# Tuning an antibody Fv against an ABM domain-containing protein

The target is an ABM domain-containing protein from Vibrionaceae.

Target sequence: MENVIEIVQFKLKEGTDTAQFLADSEATLSFITKSEGFLYRSLSLNEETLQWTDVTYWKTMENAKAAFDDFMKHEQAQQMVSHIEENSVVMSHGVVKMDAMSKCT

Starting Fv, numbered sequentially along each chain: VH: QVQLVQSGAEVKKPGASVKVSCKAFGYTFTLFHMHWVRQAPGQGLEWVGWIKPKDGETNYAQKFQGRVTMTRDTSISTAYMELSRLRSDDTAVYYCARRILLFGIFDIWGQGTMVTVSS VL: DIQMTQSPSSVSASVGDRVTIACRASESINNNLNWYQQRPGKAPQLLIYAVSSSKSGVPSRFSGSGSGTDFTLTINSLQPEDFATYYCQQHRGGLLTFGGGTKLEIK

Here is the predicted structure of the unmutated complex.
Amino acid sequence: MENVIEIVQFKLKEGTDTAQFLADSEATLSFITKSEGFLYRSLSLNEETLQWTDVTYWKTMENAKAAFDDFMKHEQAQQMVSHIEENSVVMSHGVVKMDAMSKCT
Amino acid sequence: QVQLVQSGAEVKKPGASVKVSCKAFGYTFTLFHMHWVRQAPGQGLEWVGWIKPKDGETNYAQKFQGRVTMTRDTSISTAYMELSRLRSDDTAVYYCARRILLFGIFDIWGQGTMVTVSS
Amino acid sequence: DIQMTQSPSSVSASVGDRVTIACRASESINNNLNWYQQRPGKAPQLLIYAVSSSKSGVPSRFSGSGSGTDFTLTINSLQPEDFATYYCQQHRGGLLTFGGGTKLEIK
């Protein structure tokens, strides 16, 4: 079993309300977290370059592909993506070879 | 379930105009962009232009600028493409295609409308 | 406008063969390239987006590669259903251009 990371990087359209973009992004969790094989998601911003990075972890590559195909068809996802500068999007995948998680609570 | 249904075949004479319709079913029409692509018999795909159904903004390929007009009626979820001053080399199947807002993907295509221009 | 040059224009091959189709952009399009399959009398269907990402349900024998200006679609071990016309499509800058197409025929 090999977990997979999916990395999507992008910039927002000039003048985008960041709070609205975050709200629209959070709305997509309603279906993403229920997708087969979903493990983890984080959305981060490099405040110096204004580049956003959306990282998701999946149990298999097939899970990641199916989830992304489904994501693109969801109207909540189209709402999120409407904020994104179309030509700035870069997507890649990696096979997880090592991971660690904090055991604190 | 999600589909695009286009108007029927048209036969036109040179100099006339044609207006092709594309009705959307099973999705929120204003959340996706609509593109038009044509294919002459035995030829490749040629992009004509797009319309954003939400606000009506359009962009046309240079080749069609001045002859094509794309419109929509959001109350019936229908996009239109009108091509004027038709010539015989405008004979083609005209497709509407839904573009999702990521990666420039056409995920749903209409069945195509054959437009024949002959004297 | 960005021009897309696709080669070859046609190829004759047998079931089980490996086929490579090339697409070249007149200027860098980064990773803004998709591949479509069109069967006779049907609308095109997406195979690969973002150069190398397969649409769900596309057989693993289809793969895409390349960057910048030079892109390749590879079909390993052709099956009878793969005989169709293939198009590349760029989408940089909000204007779209298709390659001229590659017709894949049974030898």
């Amino acid at each position: 079993m090999e977990n997979v990371i999916e990395i999507v990087q992008f910039k927002l359209k000039e003048g985008t309300d960041t709070a609205q973009f975050l709200a629209d992004s959070e709305a997509t969790l309603s279906f993403i977290t229920k997708s087969e094989g979903f493990l983890y998601r984080s959305l981060s911003l490099n405040e110096e370059t204004l580049q956003w990075t959306d990282v998701t972890y999946w149990k298999t590559m097939e899970n990641a592909k199916a989830a992304f195909d489904d994501f693109m068809k969801h109207e909540q996802a189209q709402q999120m993506v409407s904020h994104i500068e179309e030509n700035s999007v870069v997507m890649s995948h990696g096979v997880v070879k090592m991971d660690a998680m904090s055991k604190c609570t | 379930q999600v589909q695009l249904v286009q108007s029927g075949a048209e036969v036109k004479k040179p100099g006339a105009s044609v207006k092709v319709s594309c009705k959307a079913f099973g999705y929120t029409f204003t959340l996706f962009h609509m593109h038009w692509v044509r294919q002459a018999p035995g030829q490749g795909l040629e992009w004509v232009g797009w319309i954003k159904p939400k606000d009506g903004e359009t962009n046309y390929a240079q080749k069609f600028q001045g002859r094509v007009t794309m419109t929509r009626d959001t109350s019936i979820s229908t996009a239109y493409m009108e091509l004027s001053r038709l010539r015989s080399d405008d004979t083609a199947v005209y497709y509407c295609a839904r573009r999702i807002l990521l990666f420039g993907i056409f995920d749903i295509w209409g069945q195509g409308t054959m437009v024949t221009v002959s004297s | 406008d960005i021009q897309m040059t696709q080669s070859p224009s046609s190829v004759s091959a047998s079931v089980g063969d490996r086929v490579t189709i090339a697409c070249r952009a007149s200027e860098s399009i980064n990773n803004n390239l998709n591949w479509y399959q069109q069967r006779p009398g049907k609308a095109p269907q997406l195979l690969i987006y973002a150069v190398s990402s397969s649409k769900s349900g596309v057989p693993s024998r289809f793969s895409g590669s390349g960057s910048g200006t030079d892109f390749t679609l590879t079909i390993n071990s052709l099956q009878p259903e793969d005989f169709a016309t293939y198009y590349c499509q760029q989408h940089r800058g909000g204007l779209l251009t298709f390659g001229g197409g590659t017709k894949l025929e049974i030898k």

All structures and outcomes here come from computation, not from laboratory measurement.

## Mutant 1

Heavy-chain F103H ranks lower than the starting design. In CDR-H3, phenylalanine rests against target F68, V89 and M91, whereas histidine keeps only F68. The smaller, more polar ring probably suits this hydrophobic patch less well.

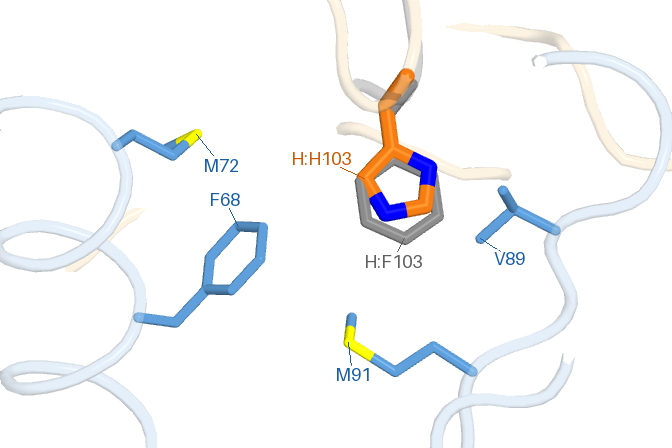
Heavy-chain F103H, with the old side chain gray, the new one orange and target F68, M72, V89 and M91 blue. Dashes in these pictures mark polar contacts in a single prediction; some don't hold up in repeat predictions, and the text doesn't count them.

## Mutant 2

Heavy-chain R99E ranks far lower. The CDR-H3 arginine forms a salt bridge with target E86, and with glutamate there the antibody cannot be placed reliably. Reversing the charge likely turns attraction into repulsion.

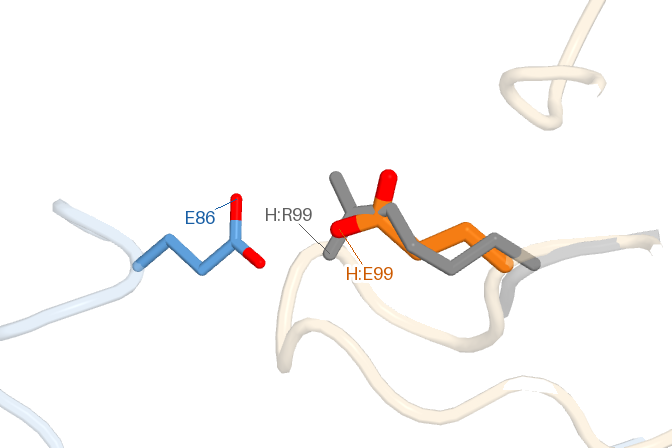
Heavy-chain R99E laid onto the earlier design's pose, with target E86.

## Mutant 3

Heavy-chain G104P with light-chain N32R + Y49W + S54D also lands far lower. Originally, light-chain framework residue Y49 lies against target F68 and M91, while the other positions only graze the target. The mutant yields no dependable complex, so contacts cannot identify the cause.

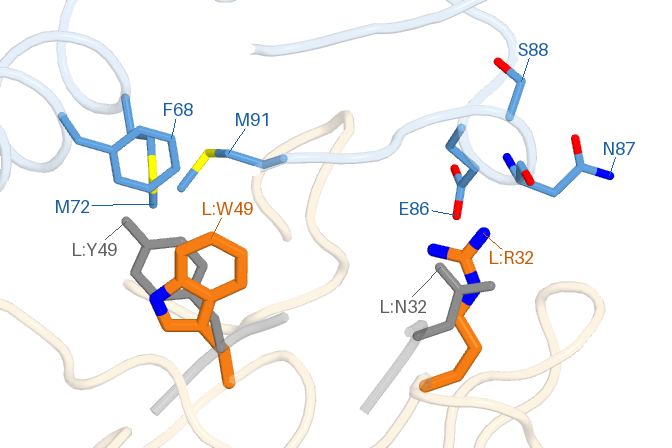
Light-chain Y49W + N32R with target F68, M72, N87 and M91.

## Mutant 4

Combining heavy-chain L101S with light-chain S54D + G93Q + G94S gives a lower rank. Heavy-chain S101 hydrogen-bonds to target Q78 but gives up leucine's backbone bond there and its packing against Q78 and S82. Light-chain position 93 loses its backbone bond to target N87. New polar contacts, including a salt bridge from light-chain D54 to target K65, apparently do not compensate.

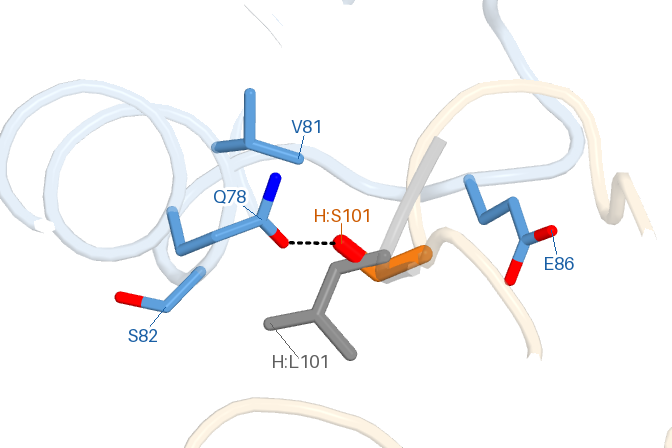
Heavy-chain L101S with target Q78, V81, S82 and E86.

## Mutant 5

Light-chain H91Y ranks higher and becomes the current lead. Where the CDR-L3 histidine only brushes target E86 and N87, tyrosine packs against E86. The backbones of heavy-chain F103 and G104 also gain hydrogen bonds to that glutamate, suggesting that the larger ring helps seat it against CDR-H3.

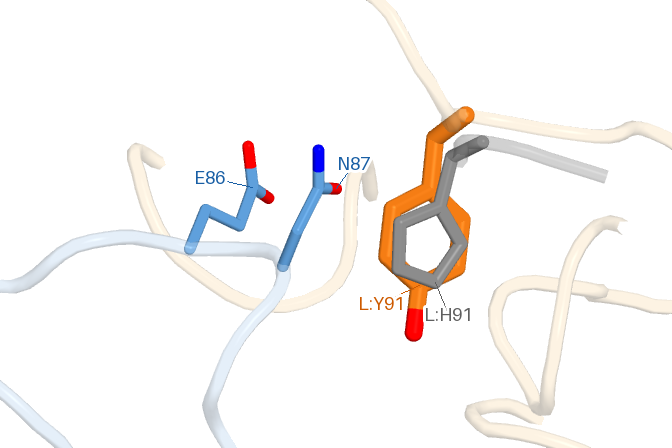
Light-chain H91Y with target E86 and N87.

## Mutant 6

Heavy-chain Y27R + L101M + L102F with light-chain Y49L ranks far lower than the current lead. Beforehand, heavy-chain L102 meets target F68 and V89, and light-chain Y49 meets target F68, M72 and M91. No reliable arrangement emerges afterward. Both replacements are hydrophobic, so shape may matter, but no substitution is isolated.

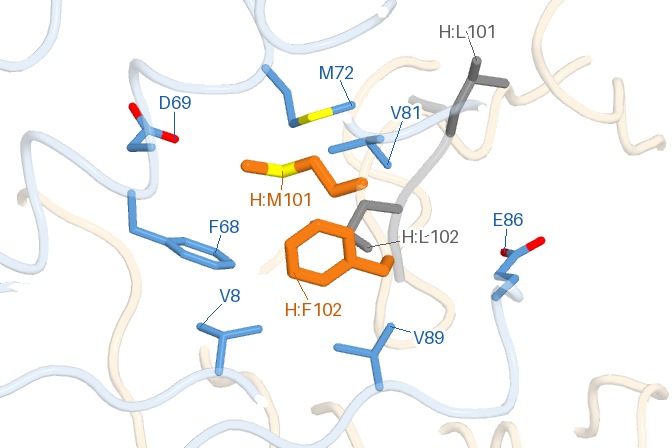
Heavy-chain L102F + L101M with target F68, M72, V81 and V89.

## Mutant 7

With heavy-chain Y27R + T28Y + F32V + L101T, the rank is much lower. In CDR-H1, tyrosine trades T28's hydrogen bonds to target E75 for packing. Heavy-chain T101 lies against target V81 and E86 and lacks the backbone bond to Q78. Losing these polar anchors plausibly contributes.

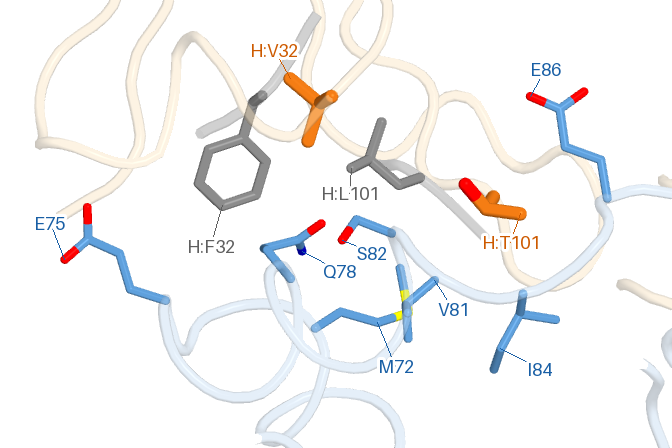
Heavy-chain L101T + F32V with target E75, Q78, V81 and E86.

## Mutant 8

Heavy-chain F32L + L101Q with light-chain S54Q + K55N comes out lower. Heavy-chain Q101 keeps target S82 but lets go of Q78, and light-chain position 54 loses a hydrogen bond to target K65. The CDR-H3 backbone bonds to target E86 vanish too, and these losses may outweigh new packing nearby.

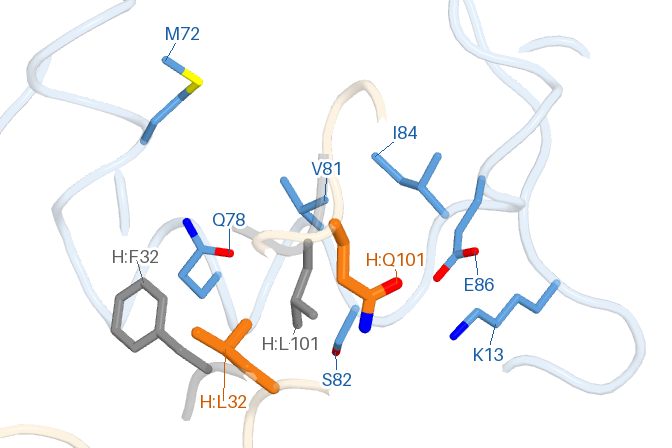
Heavy-chain L101Q + F32L with target Q78, S82 and E86.

## Mutant 9

Heavy-chain F32S + F103D + G104S with light-chain Y49V ranks far lower. Aromatic rings that cover target Q78 and the patch around F68 are removed, and no trustworthy complex is predicted. Placing aspartate on a hydrophobic surface is probably costly as well.

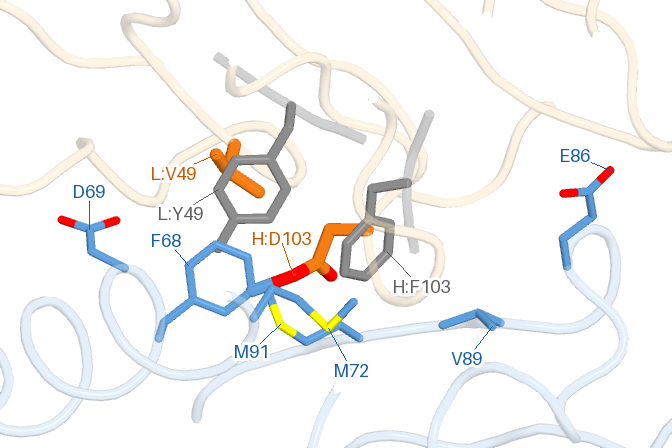
Heavy-chain F103D and light-chain Y49V with target F68, M72, V89 and M91.

## Mutant 10

Heavy-chain R98D alone sends the rank far lower. This CDR-H3 arginine only skims target K73, and aspartate makes no lasting contact. Yet the antibody shifts, and heavy-chain T28 and L31 lose their hold on target E75. Arginine may therefore support the loop geometry.

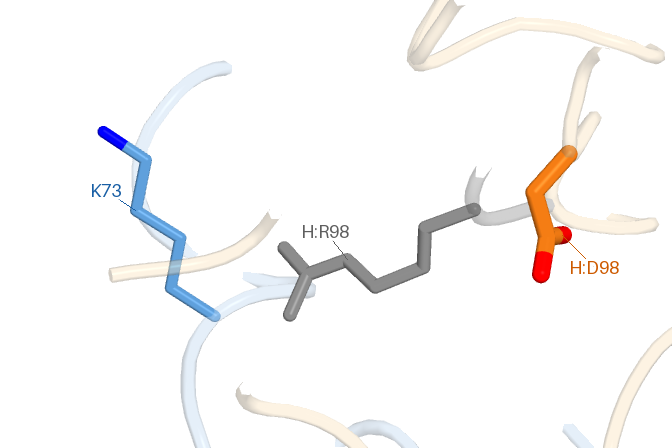
Heavy-chain R98D with target K73.

## Mutant 11

Heavy-chain F103I ranks far lower. Isoleucine keeps target F68 but loses V89, and the backbone bonds from heavy-chain positions 103 and 104 to target E86 disappear. Hydrophobicity alone seems insufficient without phenylalanine's reach and flat shape.

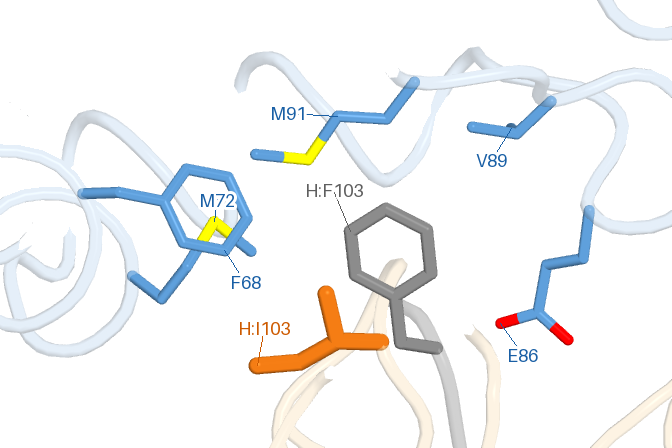
Heavy-chain F103I with target F68, E86, V89 and M91.

## Mutant 12

Heavy-chain I100L + L101N with light-chain N30R + S54L ranks higher, and all four substitutions carry forward. Heavy-chain L100 packs against target Q78 as well as M72. Heavy-chain N101 retains the backbone bond to target Q78, adds a hydrogen bond to that residue's backbone, and sits against V81 and S82. Its short amide seems well matched to this helix.

Light-chain R30 just reaches target N87, while light-chain L54 gives up the bond to target K65. The heavy-chain pair is a plausible source of the gain, though neither is tested alone.

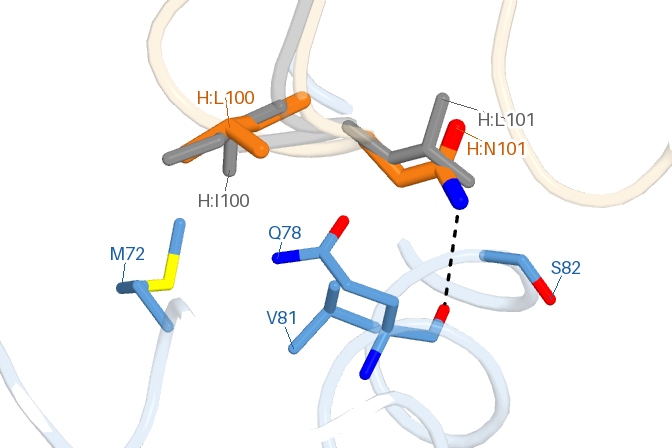
Heavy-chain L101N + I100L with target M72, Q78, V81 and S82.

## Mutant 13

Heavy-chain F32Y + R99K with light-chain N31Q + G93S ranks higher again and takes over as the current lead. Heavy-chain Y32 extends its packing from target Q78 to E75, and heavy-chain K99 preserves the salt bridge to target E86, consistent with a need for positive charge. Neither light-chain position holds a steady contact before or after. Credit belongs to the set.

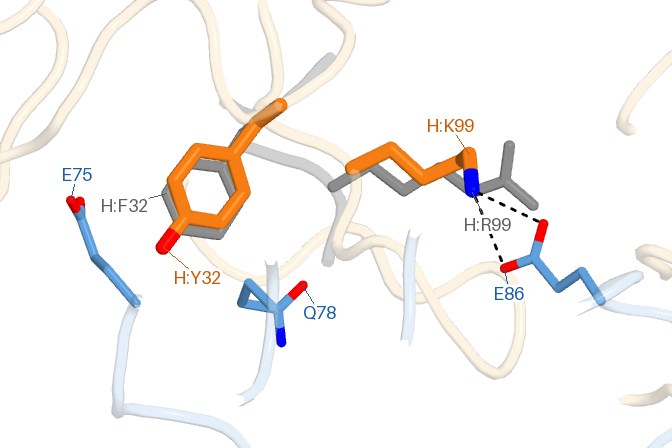
Heavy-chain F32Y + R99K with target E75, Q78 and E86.

## Mutant 14

Heavy-chain L102W + F103N + G104H with light-chain R92H falls far lower. Tryptophan reaches target V8 and F68, but asparagine abandons phenylalanine's hydrophobic patch. Target E86 loses its CDR-H3 backbone bonds and salt bridge, and light-chain position 92 stops bonding to target N87. Extra bulk apparently cannot replace this network.

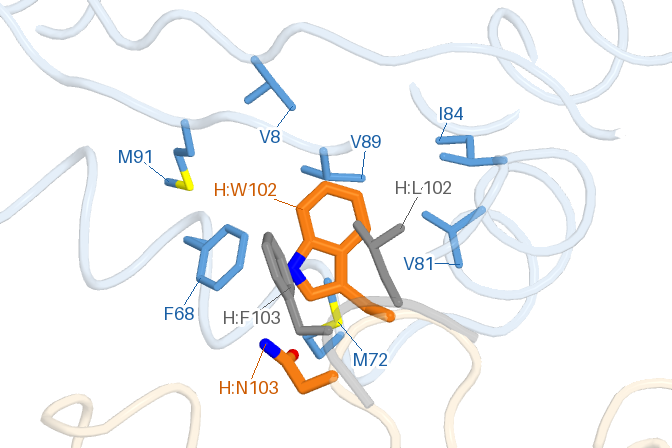
Heavy-chain L102W + F103N with target V8, F68, V89 and M91.

## Mutant 15

For heavy-chain L31D + N101A + F103Y with light-chain R92G, the rank is far lower. Aspartate puts a negative charge beside target E75, where leucine had packed. Alanine and glycine lose the hydrogen bonds to the backbones of target Q78 and N87, respectively, and tyrosine loses target M91. Any of these could contribute.

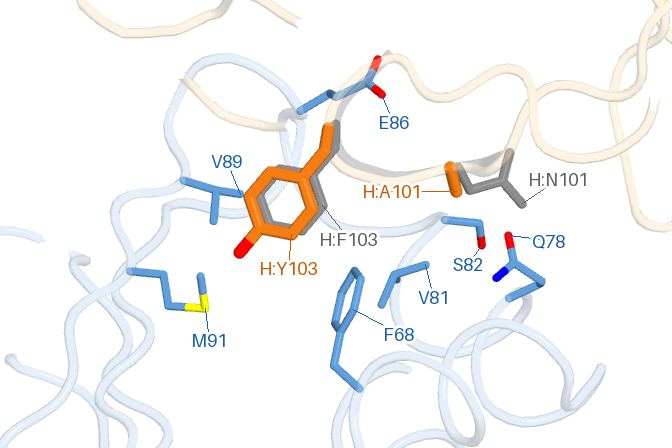
Heavy-chain F103Y + N101A with target F68, Q78, V81 and M91.

## Mutant 16

Light-chain S56N ranks about level with the current lead and is not kept. This CDR-L2 position still lies against target D69 but loses its backbone hydrogen bond there, which suggests that the bond matters little.

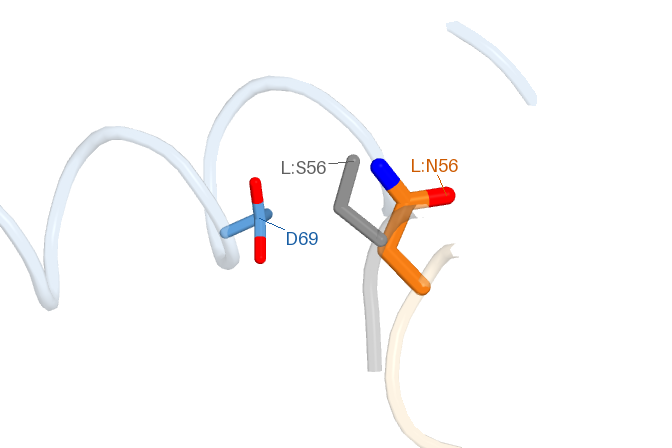
Light-chain S56N with target D69.

## Mutant 17

Heavy-chain L31K ranks far lower. Leucine nestles against target E75, Q78 and Q79, whereas lysine makes only glancing contact with E75 and Q79 and forms no salt bridge. Packing seems to count for more here than a complementary charge.

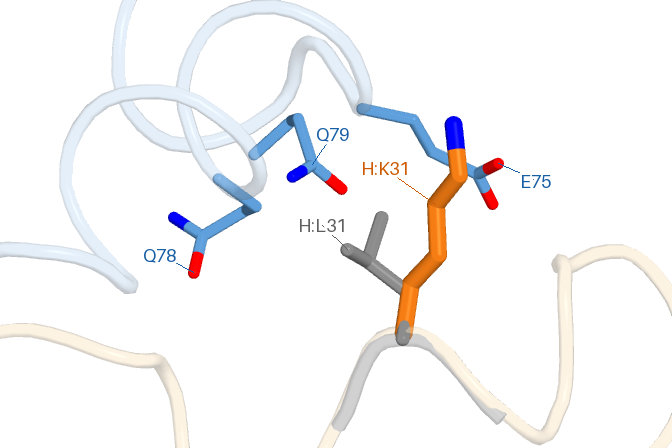
Heavy-chain L31K with target E75, Q78 and Q79.

## Mutant 18

Heavy-chain P53S with light-chain N32F + Y91H + R92N places lower. Light-chain F32 still meets target N87, but histidine at 91 loses the packing against target E86, and asparagine at 92 loses the hydrogen bonds to N87. Heavy-chain position 53 has no stable contact either way, so the CDR-L3 losses are the likelier explanation.

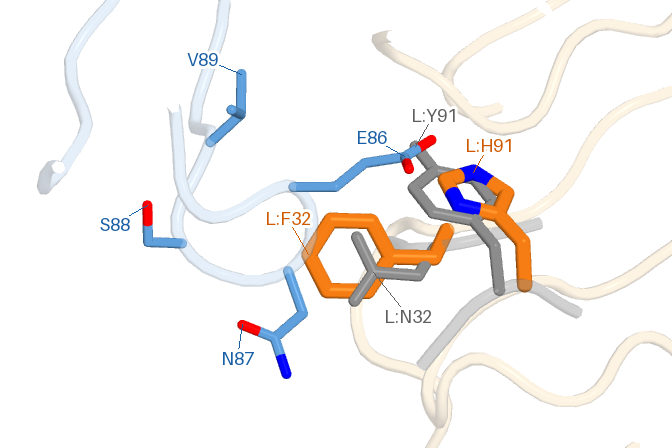
Light-chain N32F + Y91H with target E86, N87, S88 and V89.

## The final design

Mutant 13 is the best overall, ranking far higher than the start with a confidently predicted interface. It carries heavy-chain F32Y + R99K + I100L + L101N and light-chain N30R + N31Q + S54L + H91Y + G93S.

Final sequence: VH: QVQLVQSGAEVKKPGASVKVSCKAFGYTFTLYHMHWVRQAPGQGLEWVGWIKPKDGETNYAQKFQGRVTMTRDTSISTAYMELSRLRSDDTAVYYCARKLNLFGIFDIWGQGTMVTVSS VL: DIQMTQSPSSVSASVGDRVTIACRASESIRQNLNWYQQRPGKAPQLLIYAVSSLKSGVPSRFSGSGSGTDFTLTINSLQPEDFATYYCQQYRSGLLTFGGGTKLEIK

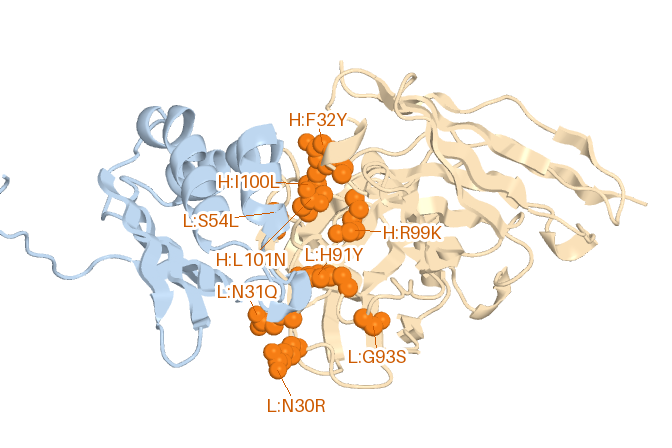
The final complex, with the target pale blue, the binder pale orange and side chains that differ from the start as orange spheres.

## What this target wants from a binder

The predictions favor a hydrophobic CDR-H3 tip, with heavy-chain L102 against target M72, V81, I84 and V89, and heavy-chain F103 against target F68, V89 and M91. Around target E86, they favor a positive side chain at heavy-chain 99, backbone hydrogen bonds from heavy-chain F103 and G104, and tyrosine at light-chain 91. Next door, light-chain R92 hydrogen-bonds to target N87.

Along the target's helical stretch from E75 to S82, the preferred design combines packing from heavy-chain L31, Y32 and L100 with hydrogen bonds from the small polar heavy-chain T28 and N101.

For predicted affinity, the clearest things to avoid are in the heavy chain: an acidic residue at 98 or 99, lysine and probably aspartate at 31, and replacement of the phenylalanine at 103. Substitutions seen only in combinations remain less certain guides.